Engineer: The target is pyrimidine/purine nucleoside phosphorylase from Pelobacter propionicus.

Target sequence: MSEFSNVTVIKKANIYFEGKVASHTVLFPDGTKKTLGIMQAGDYEFSTANAEVMEILSGTLEWQMKGECCWKTIGAGESFQIPADSVFLMKVPAVADYCCSYIQ

Starting nanobody, numbered sequentially along its chain: EVQLVESGGGLVQPGGSLRLSCAASGFIFSKHDMSWVRQAPGKGLEWIGRIYSSGTTNYNPSLKSLVTISRDNSKNTLYLQMNSLRAEDTATYYCAREIYDPGGPEIIWGQGTTVTVSS

Predicted starting complex, target first:
């Protein structure tokens, strides 16, 4: 089981998609941040300003970059990267747990 | 850096029409959904509508008959056409890029342009 130690957690949650997605920001001593979140079942369109890594902690879901032809399946313990300034889609058939990290 | 600059505001008579523009820079405009939002004096923000990168639109039902959102990707420009304007449409109008990031939602706002509807 993975864990974060010696971090600051921002108390106020990020709430989006009418409460179907909720997350908390985690600040590391080196000045970087990650986000731990929960997605309820649903179809989502996300966008990015900065490149990021999506790590799935529990659940199985599908994703693709907007405009691509084919959905990719991803499950617990797997991750994928999304470029900066991009739009991607997710199909989440049941609640999923994730960690979002940013790439400089 | 991302910038959104609105223009086209001003004084207009009731029943009149006005077209607002939003010039976008610092990102790939054609790949992103865009929105218009307004704030009347002393009131909260009111969402007007969204135009997707595809050109498809989604409007606040209470405003749908009065507004049309369009975009020109070759000019990196977002438009808001308003017709049959009423005094209650007096507000500052903002264009926005809404970023629904798994790490937390972000909204990048323009500076706003003021529309006053008065006889």
């Amino acid at each position: 089981m993975s864990e974060f130690s010696n971090v600051t957690v921002i108390k106020k949650a990020n709430i989006y998609f009418e409460g179907k997605v909720a997350s908390h920001t985690v600040l590391f001593p080196d000045g970087t941040k990650k986000t731990l979140g929960i997605m309820q079942a649903g179809d989502y369109e996300f966008s990015t300003a900065n490149a990021e890594v999506m790590e799935i902690l529990s659940g199985t879901l599908e994703w693709q970059m907007k405009g691509e032809c084919c959905w990719k399946t991803i499950g617990a313990g797997e991750s994928f990267q999304i470029p900066a300034d991009s739009v991607f889609l997710m199909k989440v058939p049941a609640v999923a747990d994730y960690c979002c990290s940013y790439i400089q | 850096e991302v910038q959104l600059v609105e223009s086209g505001g001003g004084l207009v008579q009731p029943g009149g029409s006005l077209r607002l523009s939003c010039a976008a820079s610092g990102f790939i405009f054609s790949k992103h959904d865009m929105s218009w939002v307004r704030q009347a004096p002393g009131k909260g923000l009111e969402w007007i509508g969204r135009i997707y990168s595809s050109g498809t639109t989604n409007y606040n039902p209470s405003l749908k008959s009065l507004v049309t959102i369009s975009r020109d990707n070759s000019k990196n420009t977002l438009y808001l056409q308003m017709n049959s304007l009423r005094a209650e449409d007096t507000a500052t109008y903002y264009c926005a890029r809404e970023i629904y990031d798994p790490g937390g939602p972000e909204i990048i706002w323009g500076q706003g342009t003021t529309v006053t509807v008065s006889s």

Analyst: All structures and binding effects here come from computation, not measurement.

Engineer: Tighter or looser binding after the nanobody replacements Y100L+P102F?

Analyst: Looser, by prediction. In the binder's CDR3 loop, Tyr100 originally rests against target Phe17, while Pro102 nestles among target Phe46, Met54, Phe88, Tyr98 and Cys100. The new design has no reliable pose. Phenylalanine may fit that hydrophobic pocket poorly, but either replacement could be responsible.

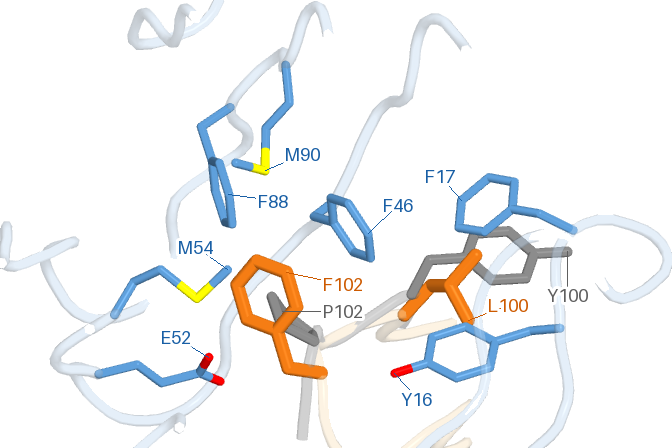
Y100L+P102F near target Phe17, Phe46 and Met54, with old side chains gray, new ones orange and target residues blue. These views use one predicted model apiece and draw its polar contacts as dashes; the text counts only contacts that most of the models share.

Engineer: How should R97K+Y100N rank against the starting design?

Analyst: Above it in predicted binding, so this becomes the incumbent. Binder Asn100 keeps tyrosine's contact with target Phe17 and its backbone hydrogen bonds to target Ser47. Binder Lys97 loses arginine's salt bridge to target Asp85. These contacts don't explain the gain.

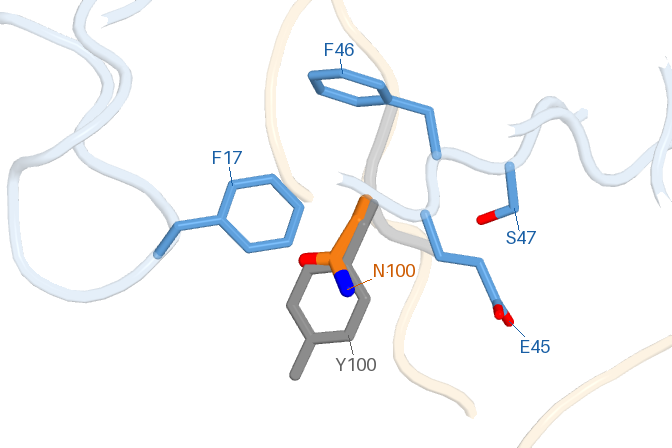
Y100N beside target Phe17 and Ser47.

Engineer: Would K31R+E98D+N100L bind any differently from the incumbent?

Analyst: Yes, more weakly in the model. Beforehand, binder Lys31 in CDR1 and Glu98 in CDR3 only graze the target, while Asn100 bonds to target Ser47. No dependable pose emerges to show which replacement matters.

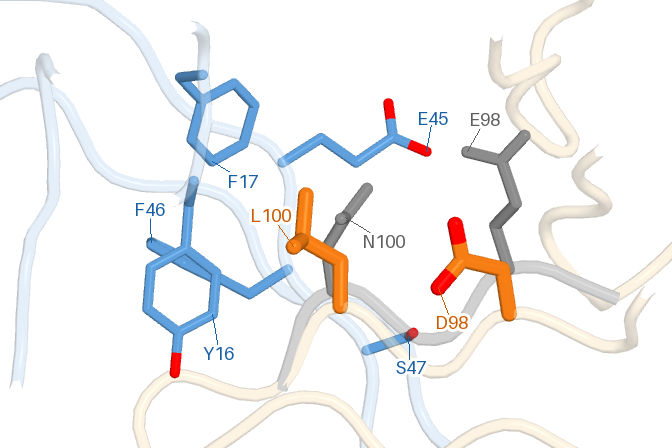
E98D+N100L with target Phe17 and Ser47.

Engineer: Is binding diminished with H32W+I99V+P102F?

Analyst: Yes, predicted binding is greatly diminished. The incumbent's His32 hydrogen-bonds to target Asp85, and its Ile99 lies against target Ser47 and Thr48. The new contacts are uncertain. Both designs with P102F have lost, which suggests the pocket prefers compact, rigid proline, though neither isolates it.

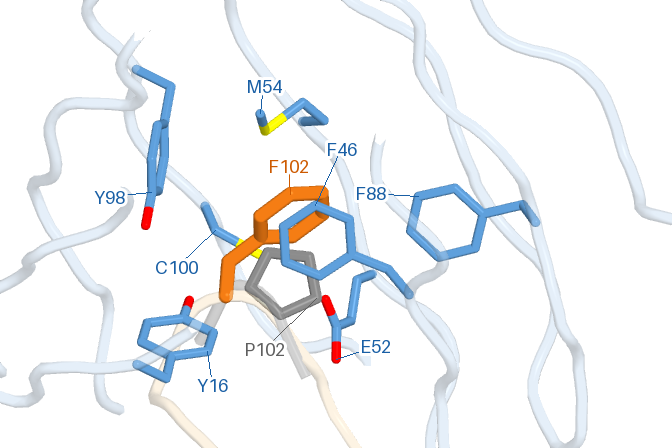
P102F among target Phe46, Met54, Phe88 and Tyr98.

Engineer: Would G103F hurt the binder's grip?

Analyst: Yes, it is expected to weaken binding. Binder Gly103, next to the proline, makes a backbone hydrogen bond to target Thr35. The phenylalanine design can't be placed reliably, so the cause is unclear.

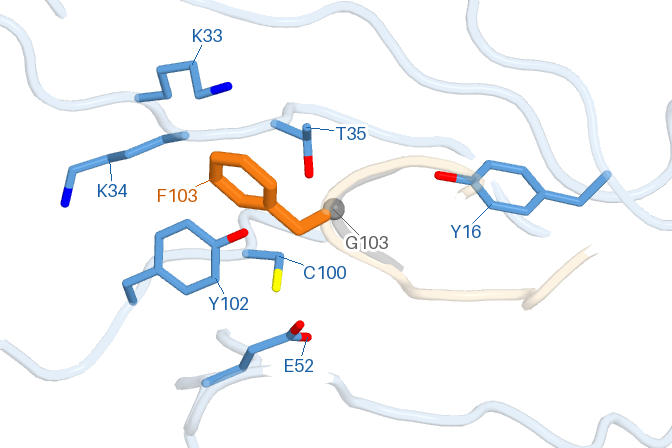
G103F near target Lys33, Thr35 and Glu52.

Engineer: Does I28K+D101F reduce affinity?

Analyst: Yes, computed affinity seems to decrease. Before the change, binder Ile28 in CDR1 bonds through its backbone to target Asp85, and binder Asp101 bonds to target Tyr16 and Tyr102, though it sits near the like-charged target Glu52. Phenylalanine may not suit that polar spot, but there is no trustworthy pose to check.

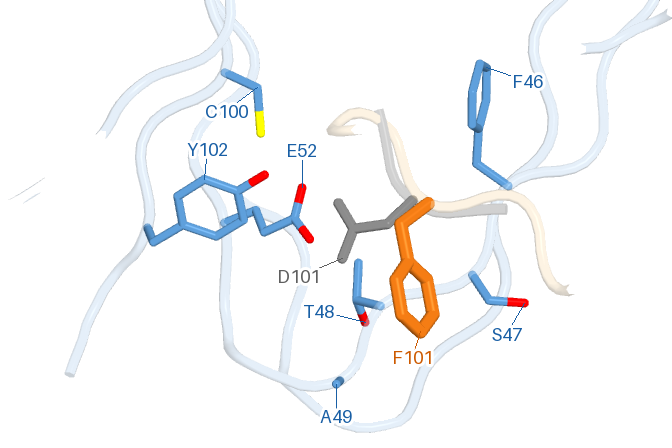
D101F near target Glu52 and Tyr102.

Engineer: Tighter or looser after I99Y+P102V+G104M?

Analyst: Much looser, as modelled. This alters the binder's isoleucine against target Ser47 and Thr48, its proline in the pocket, and a glycine whose backbone bonds to target Tyr16. The resulting pose is unresolved. Replacing both proline and glycine plausibly reshapes CDR3.

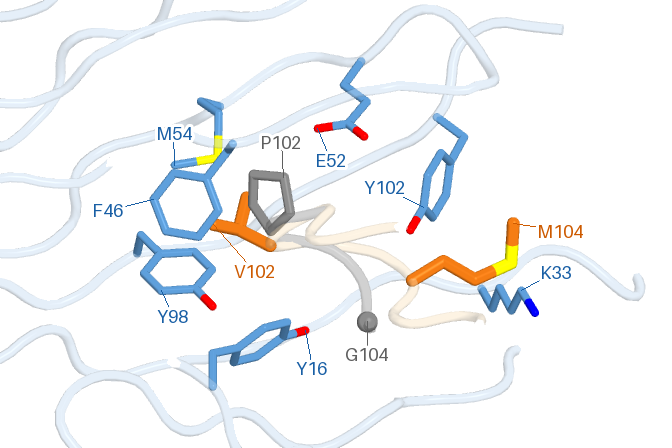
P102V+G104M near target Tyr16, Phe46 and Met54.

Engineer: Where does G103T rank against the incumbent?

Analyst: Below it in predicted binding. Whether glycine's backbone bond to target Thr35 survives is unknown, since the placement is uncertain. Branched threonine may restrict this version of the loop.

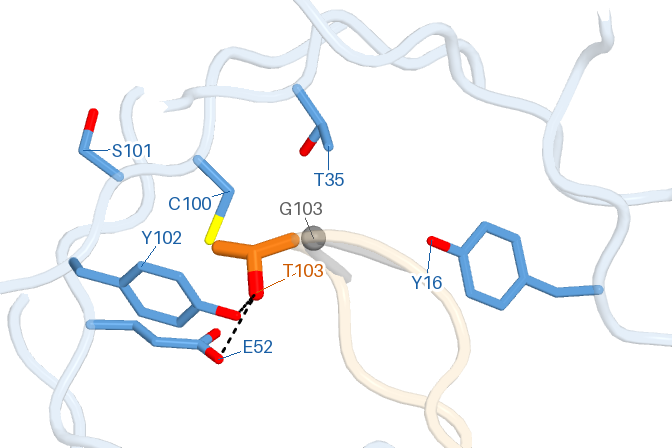
G103T beside target Thr35 and Glu52.

Engineer: Would K31H+K97R+D101S bind any differently?

Analyst: Yes, more strongly by prediction, and all three carry forward alongside Asn100. Binder His31 settles against target Val87, which lysine only brushed. The restored Arg97 regains its salt bridge to target Asp85 and bonds to the backbone of target Thr48. Binder Ser101 hydrogen-bonds to target Glu52, touches target Thr48 and pairs backbones with target Ser47. Trading charge repulsion for a hydrogen bond probably helps, but the credit can't be divided.

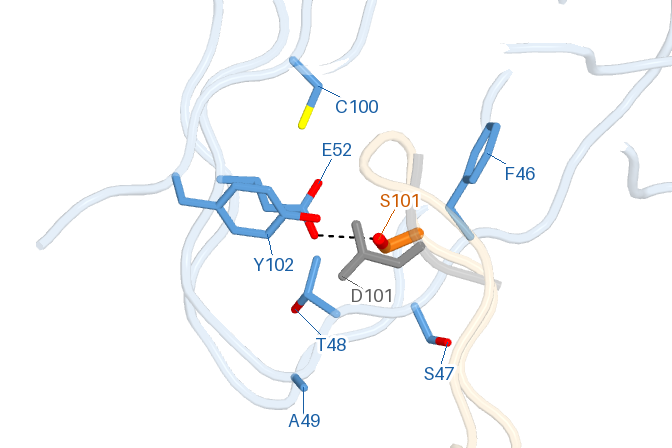
D101S beside target Ser47, Thr48 and Glu52.

Engineer: Is binding diminished with H32W+I99V?

Analyst: Yes, in the model. Binder Trp32 presses against target Ser47 and Asp85, which histidine scarcely reaches, and binder Val99 keeps isoleucine's partners, target Thr48 and Ala49. The contacts offer no clear reason for the loss.

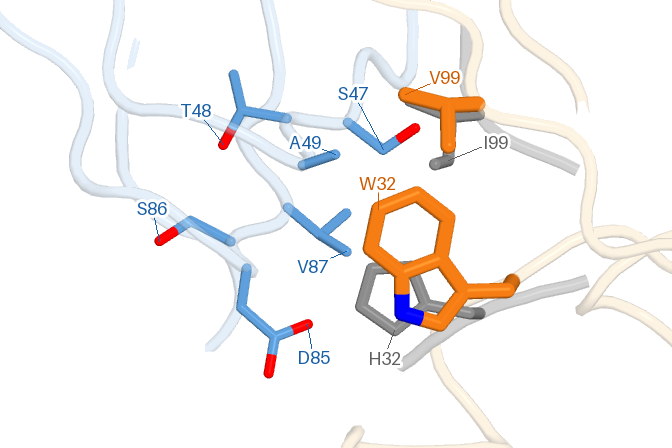
H32W+I99V with target Ser47, Thr48, Ala49 and Asp85.

Engineer: Would N100L+G103F hurt the grip?

Analyst: Yes, predicted binding weakens. Binder Leu100 retains asparagine's contacts, and Phe103 adds packing along target Lys33 to Thr35 and Cys100 to Tyr102. However, the binder's Ser101 loses its backbone pairing with target Ser47, which may outweigh the extra packing.

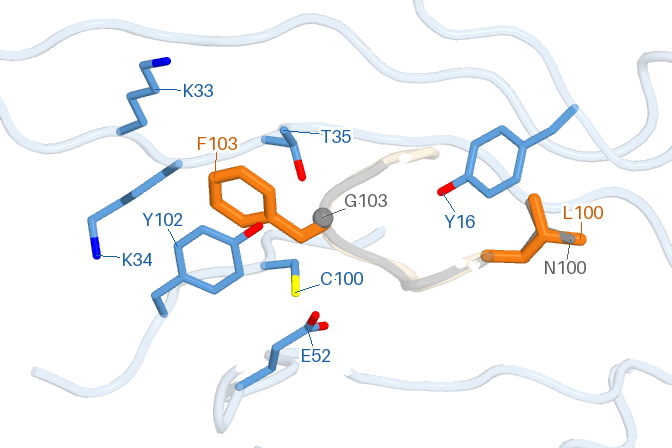
N100L+G103F with target Tyr16, Lys33, Thr35 and Tyr102.

Engineer: Does G104M reduce affinity?

Analyst: Yes, modelled affinity seems to fall. Binder Gly104 only skims the target. Methionine gains a backbone bond to target Tyr102, but binder Asn100 loses its packing against target Tyr16, as does binder Ser101 against target Thr48. A side chain here may unsettle the neighboring loop.

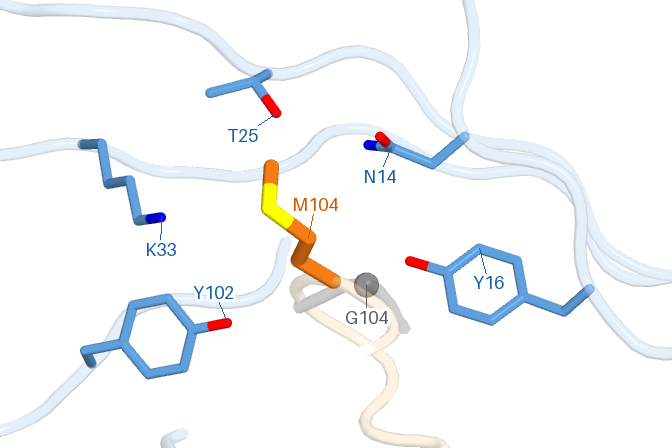
G104M near target Asn14, Tyr16 and Tyr102.

Engineer: Tighter or looser after N100F+E106R?

Analyst: Looser, as computed. Arg106 in CDR3 finds a hydrogen bond to target Asn50, whereas glutamate made little contact. Binder Phe100 keeps the backbone bonds to target Ser47 but no longer leans on target Tyr16 and Phe17. Other loop contacts shift too, so the larger ring may fit awkwardly, though its effect isn't isolated.

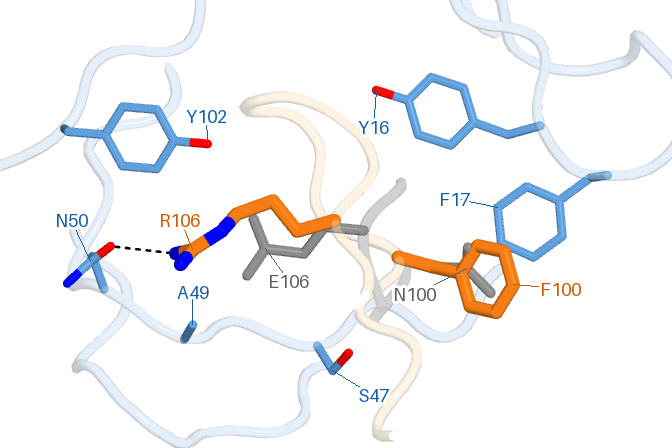
N100F+E106R with target Tyr16, Phe17, Ser47 and Asn50.

Engineer: How does G103F alone rank against the present incumbent?

Analyst: About level in predicted binding, so glycine stays. Phenylalanine again lies along target Lys33 to Thr35 and Cys100 to Tyr102, keeping backbone bonds to target Thr35 and Glu52 but losing the one to Tyr102. This replacement hurt an earlier incumbent, so its cost apparently depends on the rest of the binder.

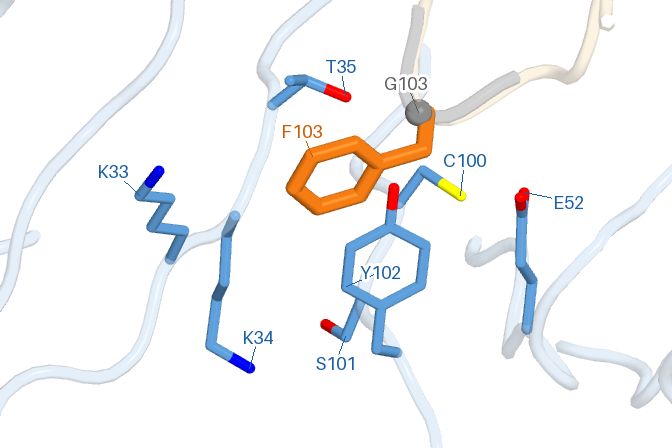
G103F beside target Lys33, Thr35, Glu52 and Tyr102.

Engineer: Would H31Q+G103Y bind any differently?

Analyst: No, essentially no differently in the model, and the incumbent stays. Binder Gln31 trades target Val87 for packing and a hydrogen bond at target Lys66. Binder Tyr103 gives up glycine's backbone bonds but adds packing and a bond to the backbone of target Lys33. Gains and losses, here and elsewhere, may cancel.

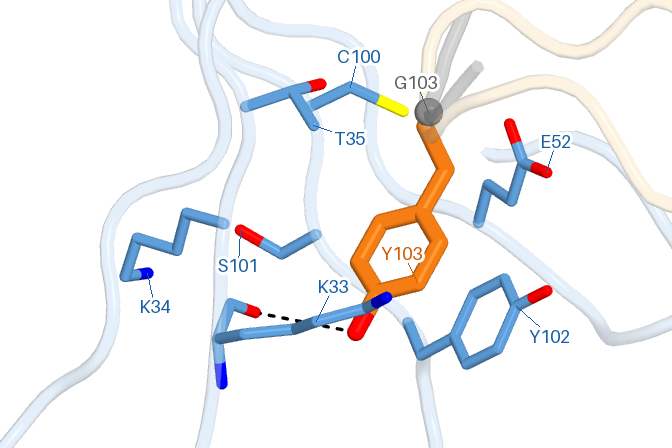
G103Y beside target Lys33, Cys100 and Tyr102.

Engineer: Is binding diminished with H31F?

Analyst: No, predicted binding is enhanced, and Phe31 joins the incumbent. It keeps histidine's contact with target Val87 and adds packing and a backbone hydrogen bond to target Lys66. The binder's framework Val2 also meets target Asp85. A nonpolar ring probably suits valine and the hydrocarbon stretch of lysine.

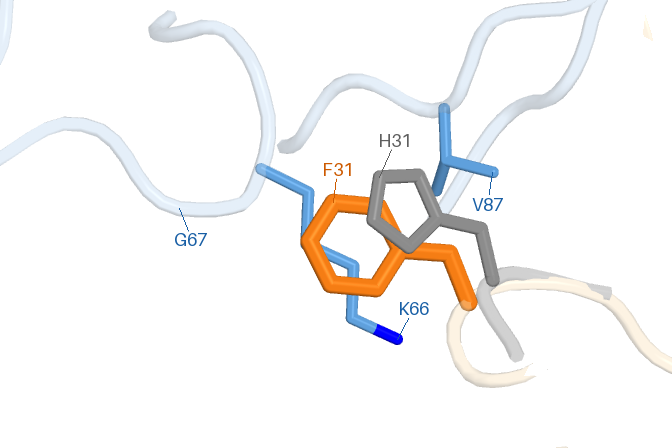
H31F beside target Lys66, Gly67 and Val87.

Engineer: Would E98M hurt the grip?

Analyst: Yes, it is expected to weaken binding. Glutamate and methionine at this binder position both merely graze target Ser47, so the effect looks indirect. Binder Phe31 loses its bond to target Lys66, and binder Glu106 comes near the like-charged target Glu52.

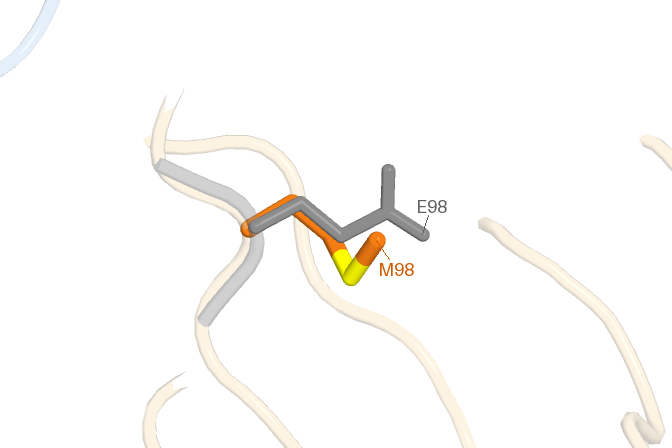
E98M, with no target residue near enough to draw.

Engineer: Does G104D+I108L reduce affinity?

Analyst: Yes, computed affinity seems to drop sharply. Both original CDR3 residues touch the target only lightly, and the new design has no credible pose. Aspartate might constrain the loop or be repelled by target Glu52, but leucine could contribute too.

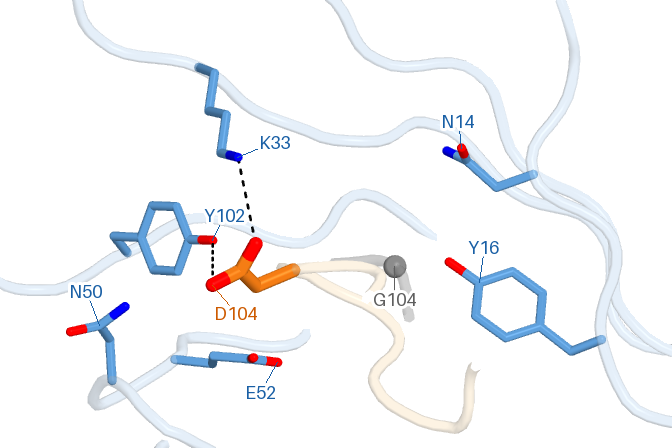
G104D near target Tyr16, Glu52 and Tyr102.

Engineer: Tighter or looser after H32W alone?

Analyst: Tighter, by prediction, so it carries forward. Binder His32 rests on target Val87, while tryptophan spans target Ser47, Asp85, Ser86 and Val87. That coverage probably outweighs the lost contact between binder Ser101 and target Thr48. The earlier loss with H32W+I99V could reflect the valine or the absence of binder Phe31.

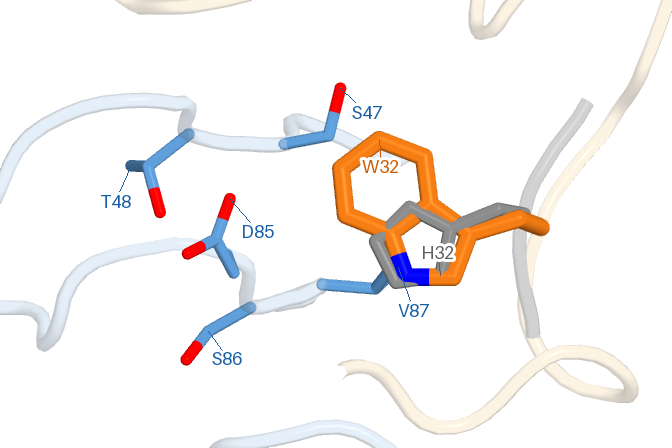
H32W beside target Ser47, Asp85, Ser86 and Val87.

Engineer: Which design is best overall?

Analyst: The one carrying K31F+H32W+Y100N+D101S. It is predicted to bind far better than the start, with a confidently modelled interface.

Its sequence: EVQLVESGGGLVQPGGSLRLSCAASGFIFSFWDMSWVRQAPGKGLEWIGRIYSSGTTNYNPSLKSLVTISRDNSKNTLYLQMNSLRAEDTATYYCAREINSPGGPEIIWGQGTTVTVSS

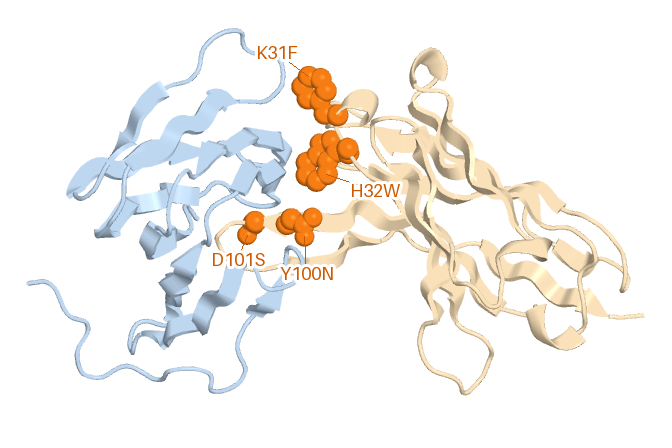
The final complex, with the target pale blue, the binder pale orange and the K31F+H32W+Y100N+D101S side chains as orange spheres.

Engineer: What does this target want from a binder?

Analyst: The predictions favor aromatic side chains in CDR1, with Phe31 against target Lys66 and Trp32 across target Ser47 and Asp85 to Val87. Each is supported by a single replacement.

In CDR3, they favor compact residues that bond through the backbone: Asn100 and Ser101 along target Ser47, with the neutral serine also bonding to target Glu52, and Pro102 in the hydrophobic pocket. Binder Arg97 supplies a positive charge for target Asp85, and binder Ile99 covers target Thr48 and Ala49. These preferences come from combined replacements and are less certain.

They also favor keeping the binder's Glu98 and Gly104, despite their sparse contacts. At binder position 103, aromatic rings at best match glycine. Designs with larger hydrophobic residues at binder positions 100 to 102 all fare worse, and negative charge near target Glu52 looks best avoided.